Our starting design is a nanobody, modelled against the helices of a DUF6415 family natural product biosynthesis protein from an unclassified Streptomyces.

The target sequence, possibly one domain of the protein: MLGLLRRWAWTALDSEAVLDDVATALDGMTPSEEAIGTFVRRLRGHLMQLVDIAVSTRVRQKSAYADILIQQARALRAEEMPGGHHRGVPHLRRTAWFVSELLDQLVALGSIEGAA

The starting nanobody: EVQLVESGGGLVQAGGSLRLSCAASGFSSKLKTPYWYRQAPGKEREWVAAITWDGFALYADSVKGRFTISRDNSKNTVYLQMNSLKPEDTAVYYCNVRNRSLRDGRGVYWGQGTQVTVSS

Predicted complex (target, then binder):
Amino acid sequence: MLGLLRRWAWTALDSEAVLDDVATALDGMTPSEEAIGTFVRRLRGHLMQLVDIAVSTRVRQKSAYADILIQQARALRAEEMPGGHHRGVPHLRRTAWFVSELLDQLVALGSIEGAA
Amino acid sequence: EVQLVESGGGLVQAGGSLRLSCAASGFSSKLKTPYWYRQAPGKEREWVAAITWDGFALYADSVKGRFTISRDNSKNTVYLQMNSLKPEDTAVYYCNVRNRSLRDGRGVYWGQGTQVTVSS
């Protein structure tokens, strides 16, 4: 019975939505200054959901890279939200990069089950 | 087609330095993250370093402060500067690139590896 509530939480992850947001942030058009804050908050939400899954499935003990990614994700979450367009776009893209990297680690280590 | 070619390995005394290169071809301008991995005899392959397109670098604890990953986007090349080498650093070093571009598709690519041997 241990971890059943945590399993419910990470079985709700929409990995395709996460990948779409990552692709948009890394390869898409530069968002408007008004949209950056909302987009960063959404990507930070994805990032923290992935961190929760990683911790609950003990990924830190399985991969030194994933452990470092979790540390960086938490540090990034603690950063002040960017002001302005020129600081916001690099922050958005770095956030998306960490989301992509952590997702890949979780899939490779079996912590996230892909829909077939 | 994507190709990764490592070079710069060899035999070096403990305390010495080596610089590895990974020349990449066949990638679009959207190369996201190159990596260095290594595999010592009888051990599993382990991650060493990663660098983002904008130069943000991450390192395994065992090499932090001694190794530096860098990239030259004009040459599509990734480097690993290895200083203060120890016998424990003896391994085959692999370049790895993951392409996550919407336009170029997704793929994981490995080089053939280059041997680094550190003698006492």

Residues are numbered sequentially along each chain, without an antibody numbering scheme. Every structure here is a computed model, and every binding outcome is a prediction drawn from those models.

The nanobody's Thr33, Thr52 and Leu58 gather around the target's Trp97, while its Tyr35, Trp47 and Phe56 cover neighbouring ground at Tyr65, Ile68 and Phe98. Nearby, the binder's Lys32 and Arg100 pair with the target's acidic Asp27, Glu101 and Asp104. Each round makes substitutions in the best design so far, the incumbent, and is compared with it.

We begin with Leu58Glu and Arg106Met. The binder's Leu58, in CDR2, rests against the target's Ile68, Gln72 and Trp97, while Arg106 in CDR3 only grazes the target's Leu19. Predicted binding is weaker, and the starting design stays. The model cannot place this variant reliably, so we have no new contacts to read. Burying a carboxylate among largely nonpolar side chains is probably costly, though either substitution could be responsible.

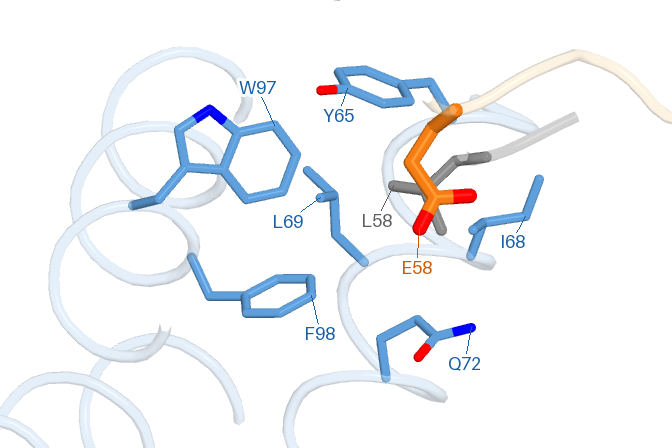
Leu58Glu, with the old side chain gray, the new one orange and the target's residues, including Ile68, Gln72 and Trp97, blue. Throughout, dashed lines are the polar contacts of just the one model drawn; only those that persist from model to model count as bonds in the text.

Next come Ala50Trp and Arg98Thr. Ala50 in CDR2 brushes the target's Tyr65, and Arg98 in CDR3 lies at the fringe of the target's Glu101, Asp104 and Gln105. By the model, this pair is less likely to bind, and again no dependable pose emerges. Tryptophan may be too bulky for an alanine's space, and threonine gives up a positive charge beside an acidic patch.

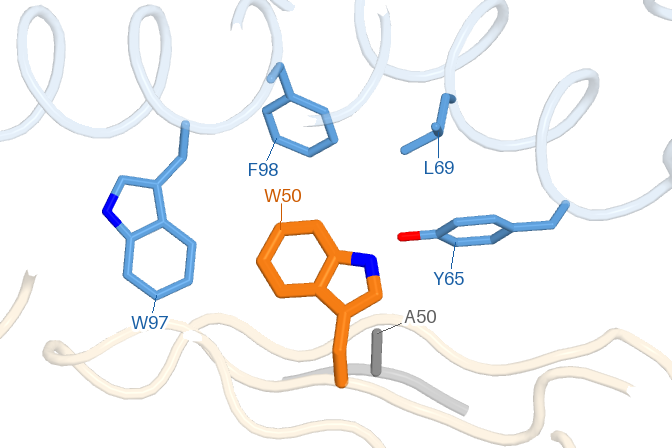
Ala50Trp beside the target's Tyr65, Leu69, Trp97 and Phe98.

Round three makes Leu58Met alone, at the leucine that meets the target's Ile68, Gln72 and Trp97. Predicted binding weakens, and the placement is uncertain. Methionine is also hydrophobic, so the site seems to care about shape: a branched leucine may fill it better than a longer, more flexible chain.

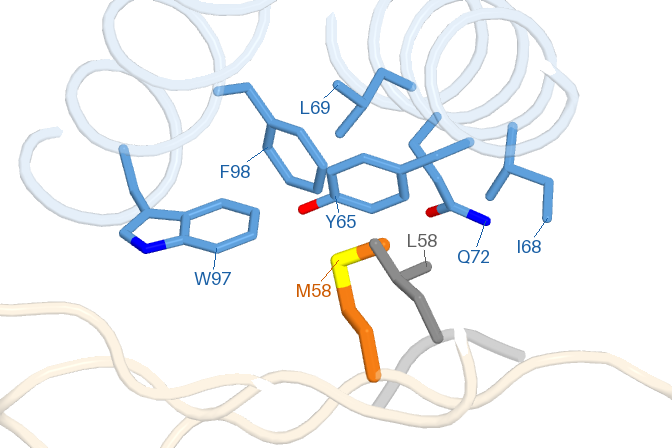
Leu58Met among the target's Tyr65, Ile68, Gln72 and Trp97.

Now we take Tyr35Phe with Tyr59Val. Tyr35 in CDR1 lies against the target's Tyr65 and Glu101 and hydrogen-bonds to the latter; Tyr59 in CDR2 just reaches the target's Ile68. The prediction hardly moves, so the incumbent stands. Phe35 keeps the contact with Tyr65 but loses Glu101, and Val59 remains peripheral. The tyrosine's hydrogen bond appears dispensable here.

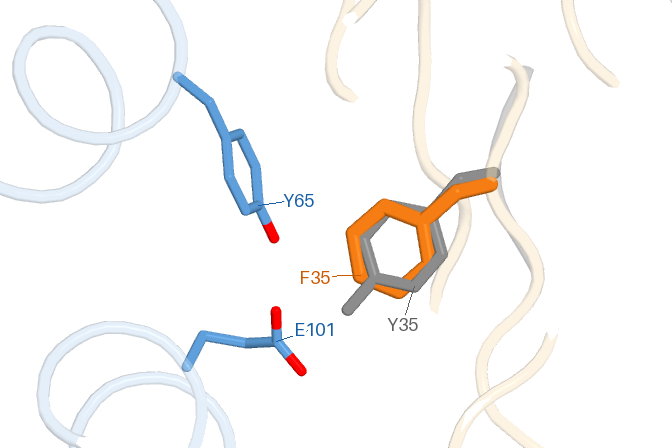
Tyr35Phe with the target's Tyr65 and Glu101.

Round five combines Pro34Thr and Ser101Leu. Pro34 in CDR1 has no lasting contact with the target, and Ser101 in CDR3 skims the target's Asp27. Predicted binding is much stronger, and this becomes the incumbent. Leu101 now leans on Asp27, and the binder's Phe56 gains contact with the target's Trp97. Thr34 still stays clear of the target. Leucine may cover more surface, and removing proline may let CDR1 settle differently, but we cannot divide the credit.

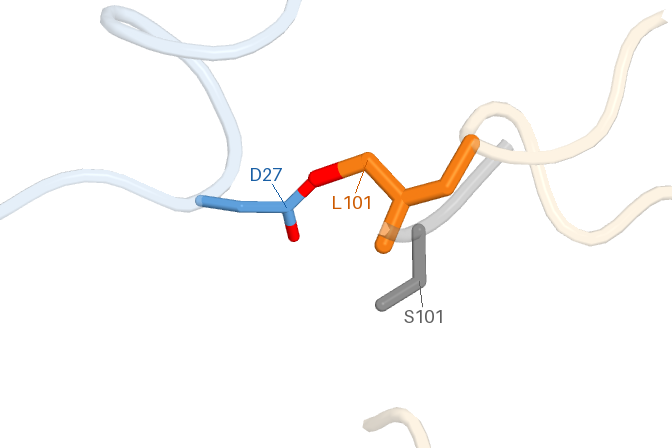
Ser101Leu next to the target's Asp27.

On that background we try Thr52Asn, at a CDR2 residue that sits against the target's Trp97. The model finds this design more likely to bind, and it is carried forward. Asn52 touches the same tryptophan, and the gains appear elsewhere: the binder's Thr33 now contacts and hydrogen-bonds to the target's Glu101, and Ala50 closes onto the target's Tyr65. Asparagine may help by letting its neighbours seat more snugly.

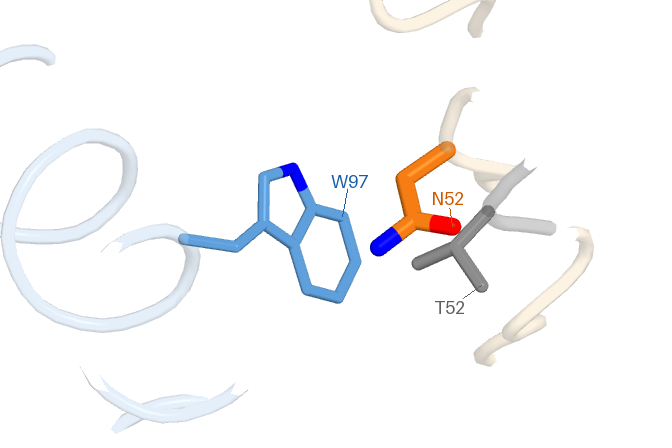
Thr52Asn against the target's Trp97.

Round seven brings Ala50Lys and Leu101His. Ala50 rests on the target's Tyr65, while Leu101 holds no consistent contact in this incumbent's model. The pair is far less likely to bind, by the model, which finds no trustworthy pose. A long, charged lysine may fit poorly against the aromatic ring. Both larger residues tried at position 50 accompany a loss, although neither is tested alone.

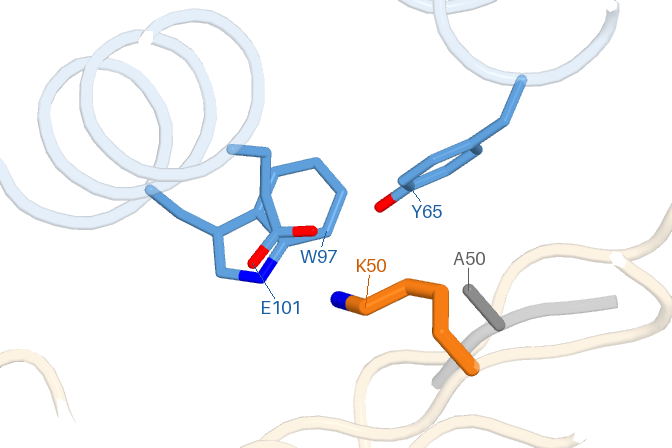
Ala50Lys near the target's Tyr65, Trp97 and Glu101.

We turn to Arg98Lys, where the binder's arginine makes only glancing contact with the target's Asp104. Predicted binding is essentially unchanged, and arginine stays. Lys98 forms salt bridges with the target's Glu101 and Asp104, but the binder's Thr33 loses its hold on Glu101. One interaction may simply be traded for another.

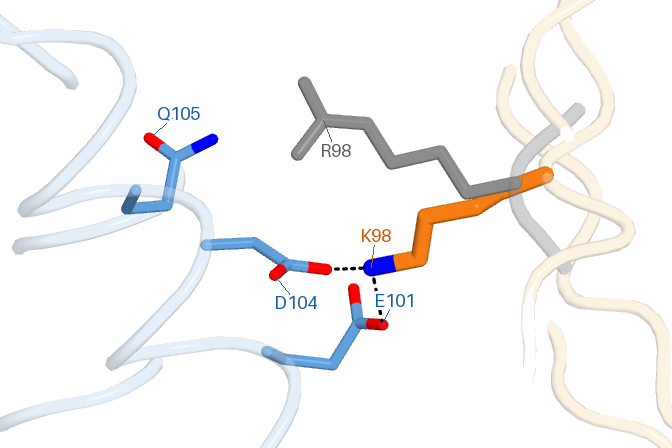
Arg98Lys facing the target's Glu101, Asp104 and Gln105.

Round nine is Gly55Ser, at a CDR2 position without regular target contact. The design is about as likely to bind, by the model, and is not adopted. Serine also stays off the target. Salt bridges vanish between the binder's Asp54 and the target's Arg93, and between the binder's Arg103 and the target's Glu16, which suggests that neither contributes much.

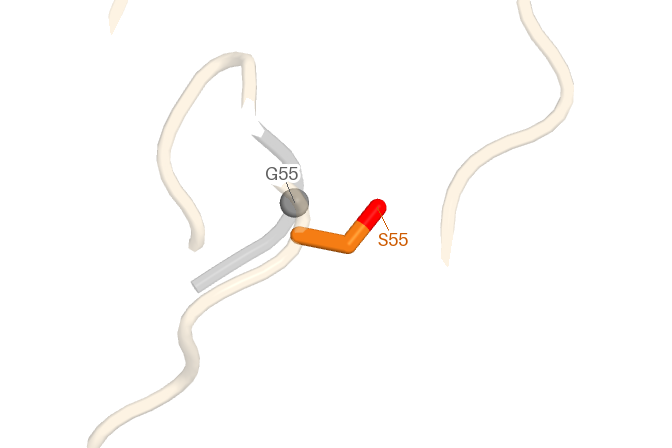
Gly55Ser, with no target residue close enough to be drawn.

Then comes Arg103Lys in CDR3, where the arginine forms salt bridges with the target's Glu16 and Asp20. We see no real change in predicted binding, and keep the incumbent. Lys103 finds no steady partner at all. Those bridges probably add little, as is common for charge pairs that must compete with water.

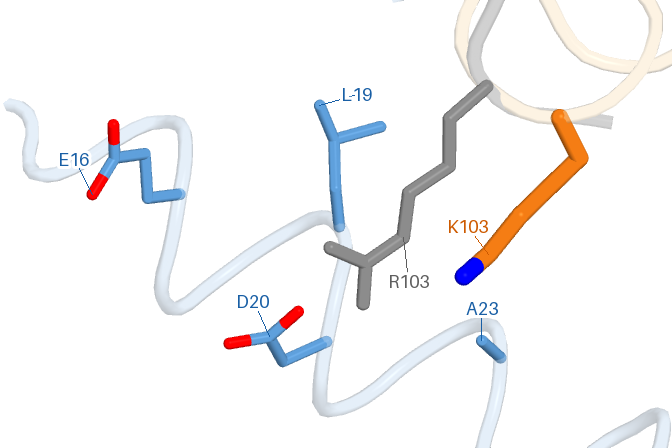
Arg103Lys near the target's Glu16, Leu19 and Asp20.

Round eleven introduces Thr33Tyr and Phe56Trp. Thr33 in CDR1 touches and hydrogen-bonds to the target's Trp97 and Glu101, and Phe56 in CDR2 lies over the target's Arg94, Trp97 and Phe98. Predicted binding comes out weaker. Tyr33 reaches the target's Leu26 and Trp97 but loses the hydrogen bonds, while Trp56 keeps the phenylalanine's partners. The binder's Tyr35 and Ala50 leave Tyr65 for Trp97. The added bulk may disturb a close fit, with the blame impossible to assign.

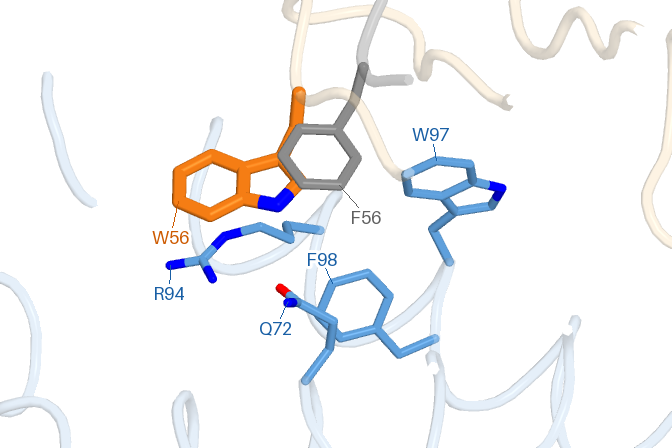
Phe56Trp among the target's Gln72, Arg94, Trp97 and Phe98.

Next we pair Tyr35Asp with Arg103Leu. Tyr35 has its contact with the target's Tyr65 and its hydrogen bond to Glu101, and Arg103 its bridges to the target's Glu16 and Asp20. Predicted binding holds about level, so the incumbent remains. Asp35 lands near the like-charged Glu101, and Leu103 settles on the target's Leu19. The pose shifts: the binder's Thr33 comes off Trp97, while its Lys32 engages the target's Ser100, Glu101 and Asp104. These new contacts may offset the repulsion, so we cannot assume that aspartate would be harmless alone.

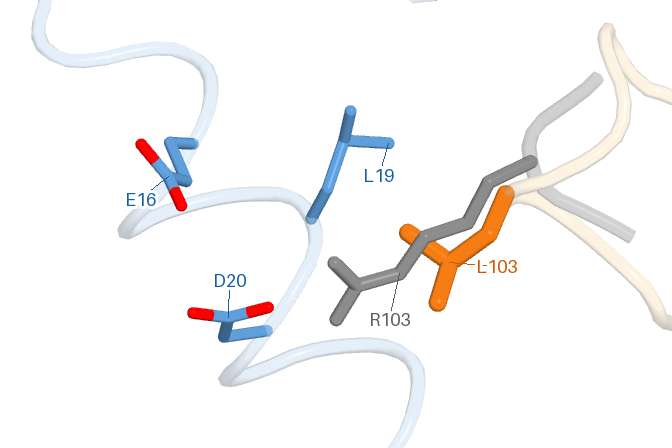
Arg103Leu beside the target's Glu16, Leu19 and Asp20.

Round thirteen makes Leu58Lys, replacing the leucine nestled against the target's Ile68, Gln72 and Trp97. Predicted binding is much weaker. Lys58 touches Gln72 and hydrogen-bonds to it, but gives up Ile68 and Trp97, and the binder's Thr33 loses its packing against Trp97 too. A polar bond seems a poor exchange for that nonpolar fit. Together with glutamate and methionine, this points to a preference for leucine's shape as well as its hydrophobicity.

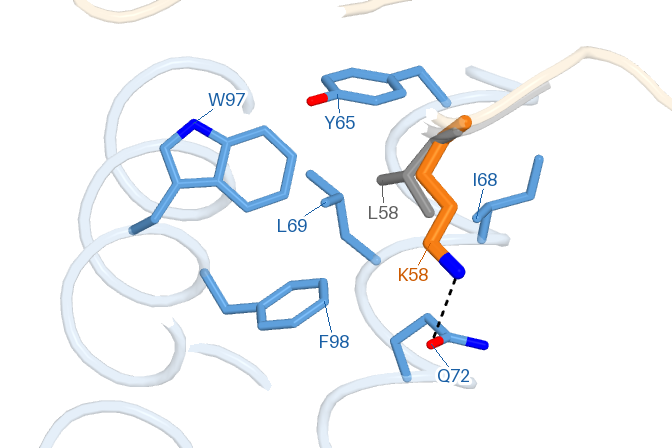
Leu58Lys among the target's Tyr65, Ile68, Gln72 and Trp97.

Now consider Phe56Leu and Arg100Val. Phe56 covers the target's Arg94, Trp97 and Phe98. The binder's Arg100, in CDR3, hydrogen-bonds to the target's Ser100 and forms salt bridges with its Glu101 and Asp104. Predicted binding is stronger, and we have a new incumbent. Leu56 keeps the same partners with less bulk. Val100 loses the bridges but bonds to Ser100 through the backbone. The binder's Arg98 now hydrogen-bonds to Ser100 as well, and its Leu31 meets the target's Asp27. Perhaps removing one arginine makes room for the other, though the leucine could equally account for the gain.

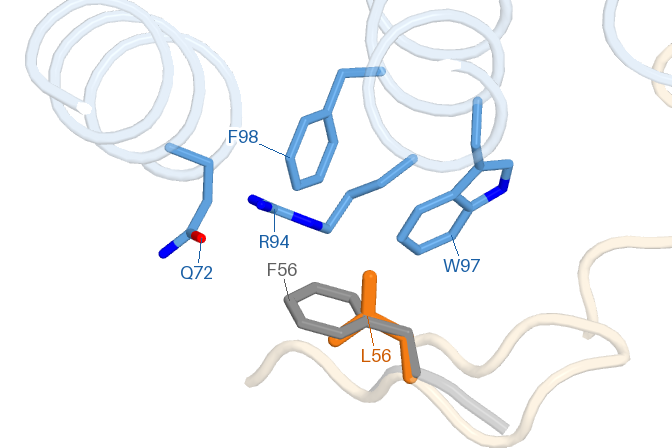
Phe56Leu among the target's Gln72, Arg94, Trp97 and Phe98.

Round fifteen tries Tyr35Pro and Leu101Ile. Tyr35 contacts the target's Tyr65 and Glu101, with a hydrogen bond to the latter, and Leu101 rests on the target's Ala23 and Asp27. The model rates the variant less likely to bind. Ile101 keeps those partners and adds the target's Leu26, whereas Pro35 falls out of contact. The binder's Thr33 also loses its packing with Trp97, and its Leu56 with Phe98. Since phenylalanine and aspartate appear at position 35 without a net loss, proline's backbone constraints are a plausible cause, but isoleucine is not cleared.

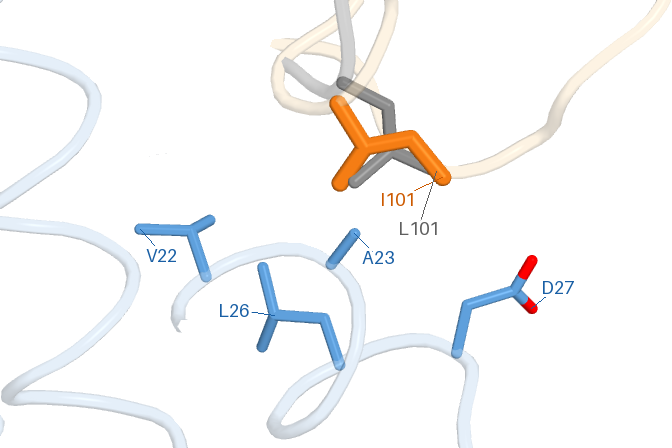
Leu101Ile along the target's Val22, Ala23, Leu26 and Asp27.

Round sixteen combines Asn52Thr and Arg98Lys. Asn52 sits on the target's Trp97. The binder's Arg98 by now hydrogen-bonds to the side chain and backbone of the target's Ser100 and bridges to its Glu101 and Asp104. Predicted binding weakens, and the incumbent holds. Thr52 still touches Trp97, and Lys98 keeps the salt bridges but loses Ser100. The pose moves, bringing the binder's Trp53 and Asp54 to the target's Arg94, while its Leu31 and Thr33 lose contacts. Undoing round six plausibly costs something, and lysine, tolerated earlier, may be a poorer substitute now that arginine does more.

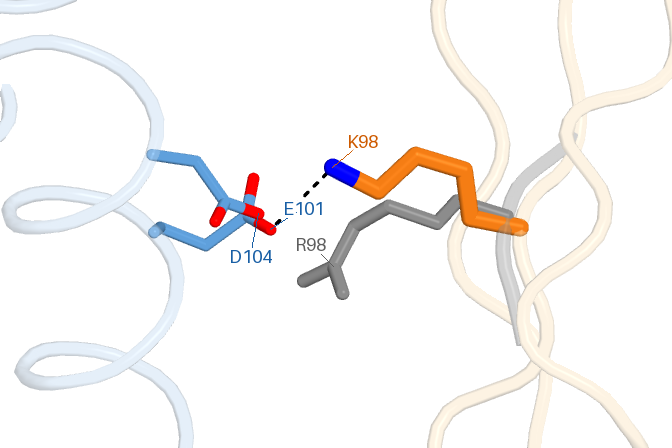
Arg98Lys with the target's Glu101 and Asp104, the old binder laid onto the new pose.

The best design overall is the one from round fourteen, carrying Pro34Thr, Thr52Asn, Phe56Leu, Arg100Val and Ser101Leu. Its predicted binding is much stronger than that of the start, and its interface is modelled with confidence.

Its sequence: EVQLVESGGGLVQAGGSLRLSCAASGFSSKLKTTYWYRQAPGKEREWVAAINWDGLALYADSVKGRFTISRDNSKNTVYLQMNSLKPEDTAVYYCNVRNVLLRDGRGVYWGQGTQVTVSS

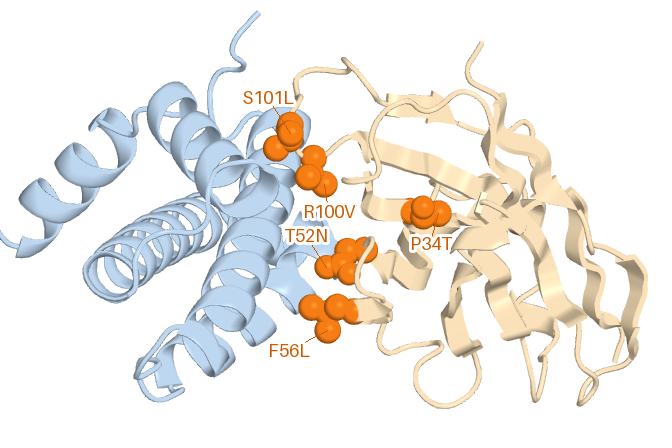
The whole final complex, with the target pale blue, the binder pale orange and the side chains that differ from the start as orange spheres.

So what does this target want? The predictions favor a close, largely nonpolar fit around its Trp97, Tyr65, Ile68 and Phe98. On the binder, the clearest preferences are leucine at 58 and asparagine over threonine at 52. Evidence from paired substitutions also favors a small residue at 50, a small hydrogen-bonding threonine at 33 and a moderately sized hydrophobe at 56. The binder's Trp47, Trp53 and Tyr35 complete this surface, although the first two are never varied and the tyrosine is replaceable in some settings.

At the target's Ser100, Glu101 and Asp104, the predictions favor an arginine at binder position 98, with valine sufficient at 100. Leucine at binder position 101, facing the target's Ala23 and Asp27, comes with the largest gain, jointly with threonine at 34. The models count against charge at 58 and, less certainly, against bulk at 33, 50 and 56 and proline at 35. They give little reward for outlying salt bridges such as those of the binder's Arg103, and more for keeping the fit around the target's Trp97 intact.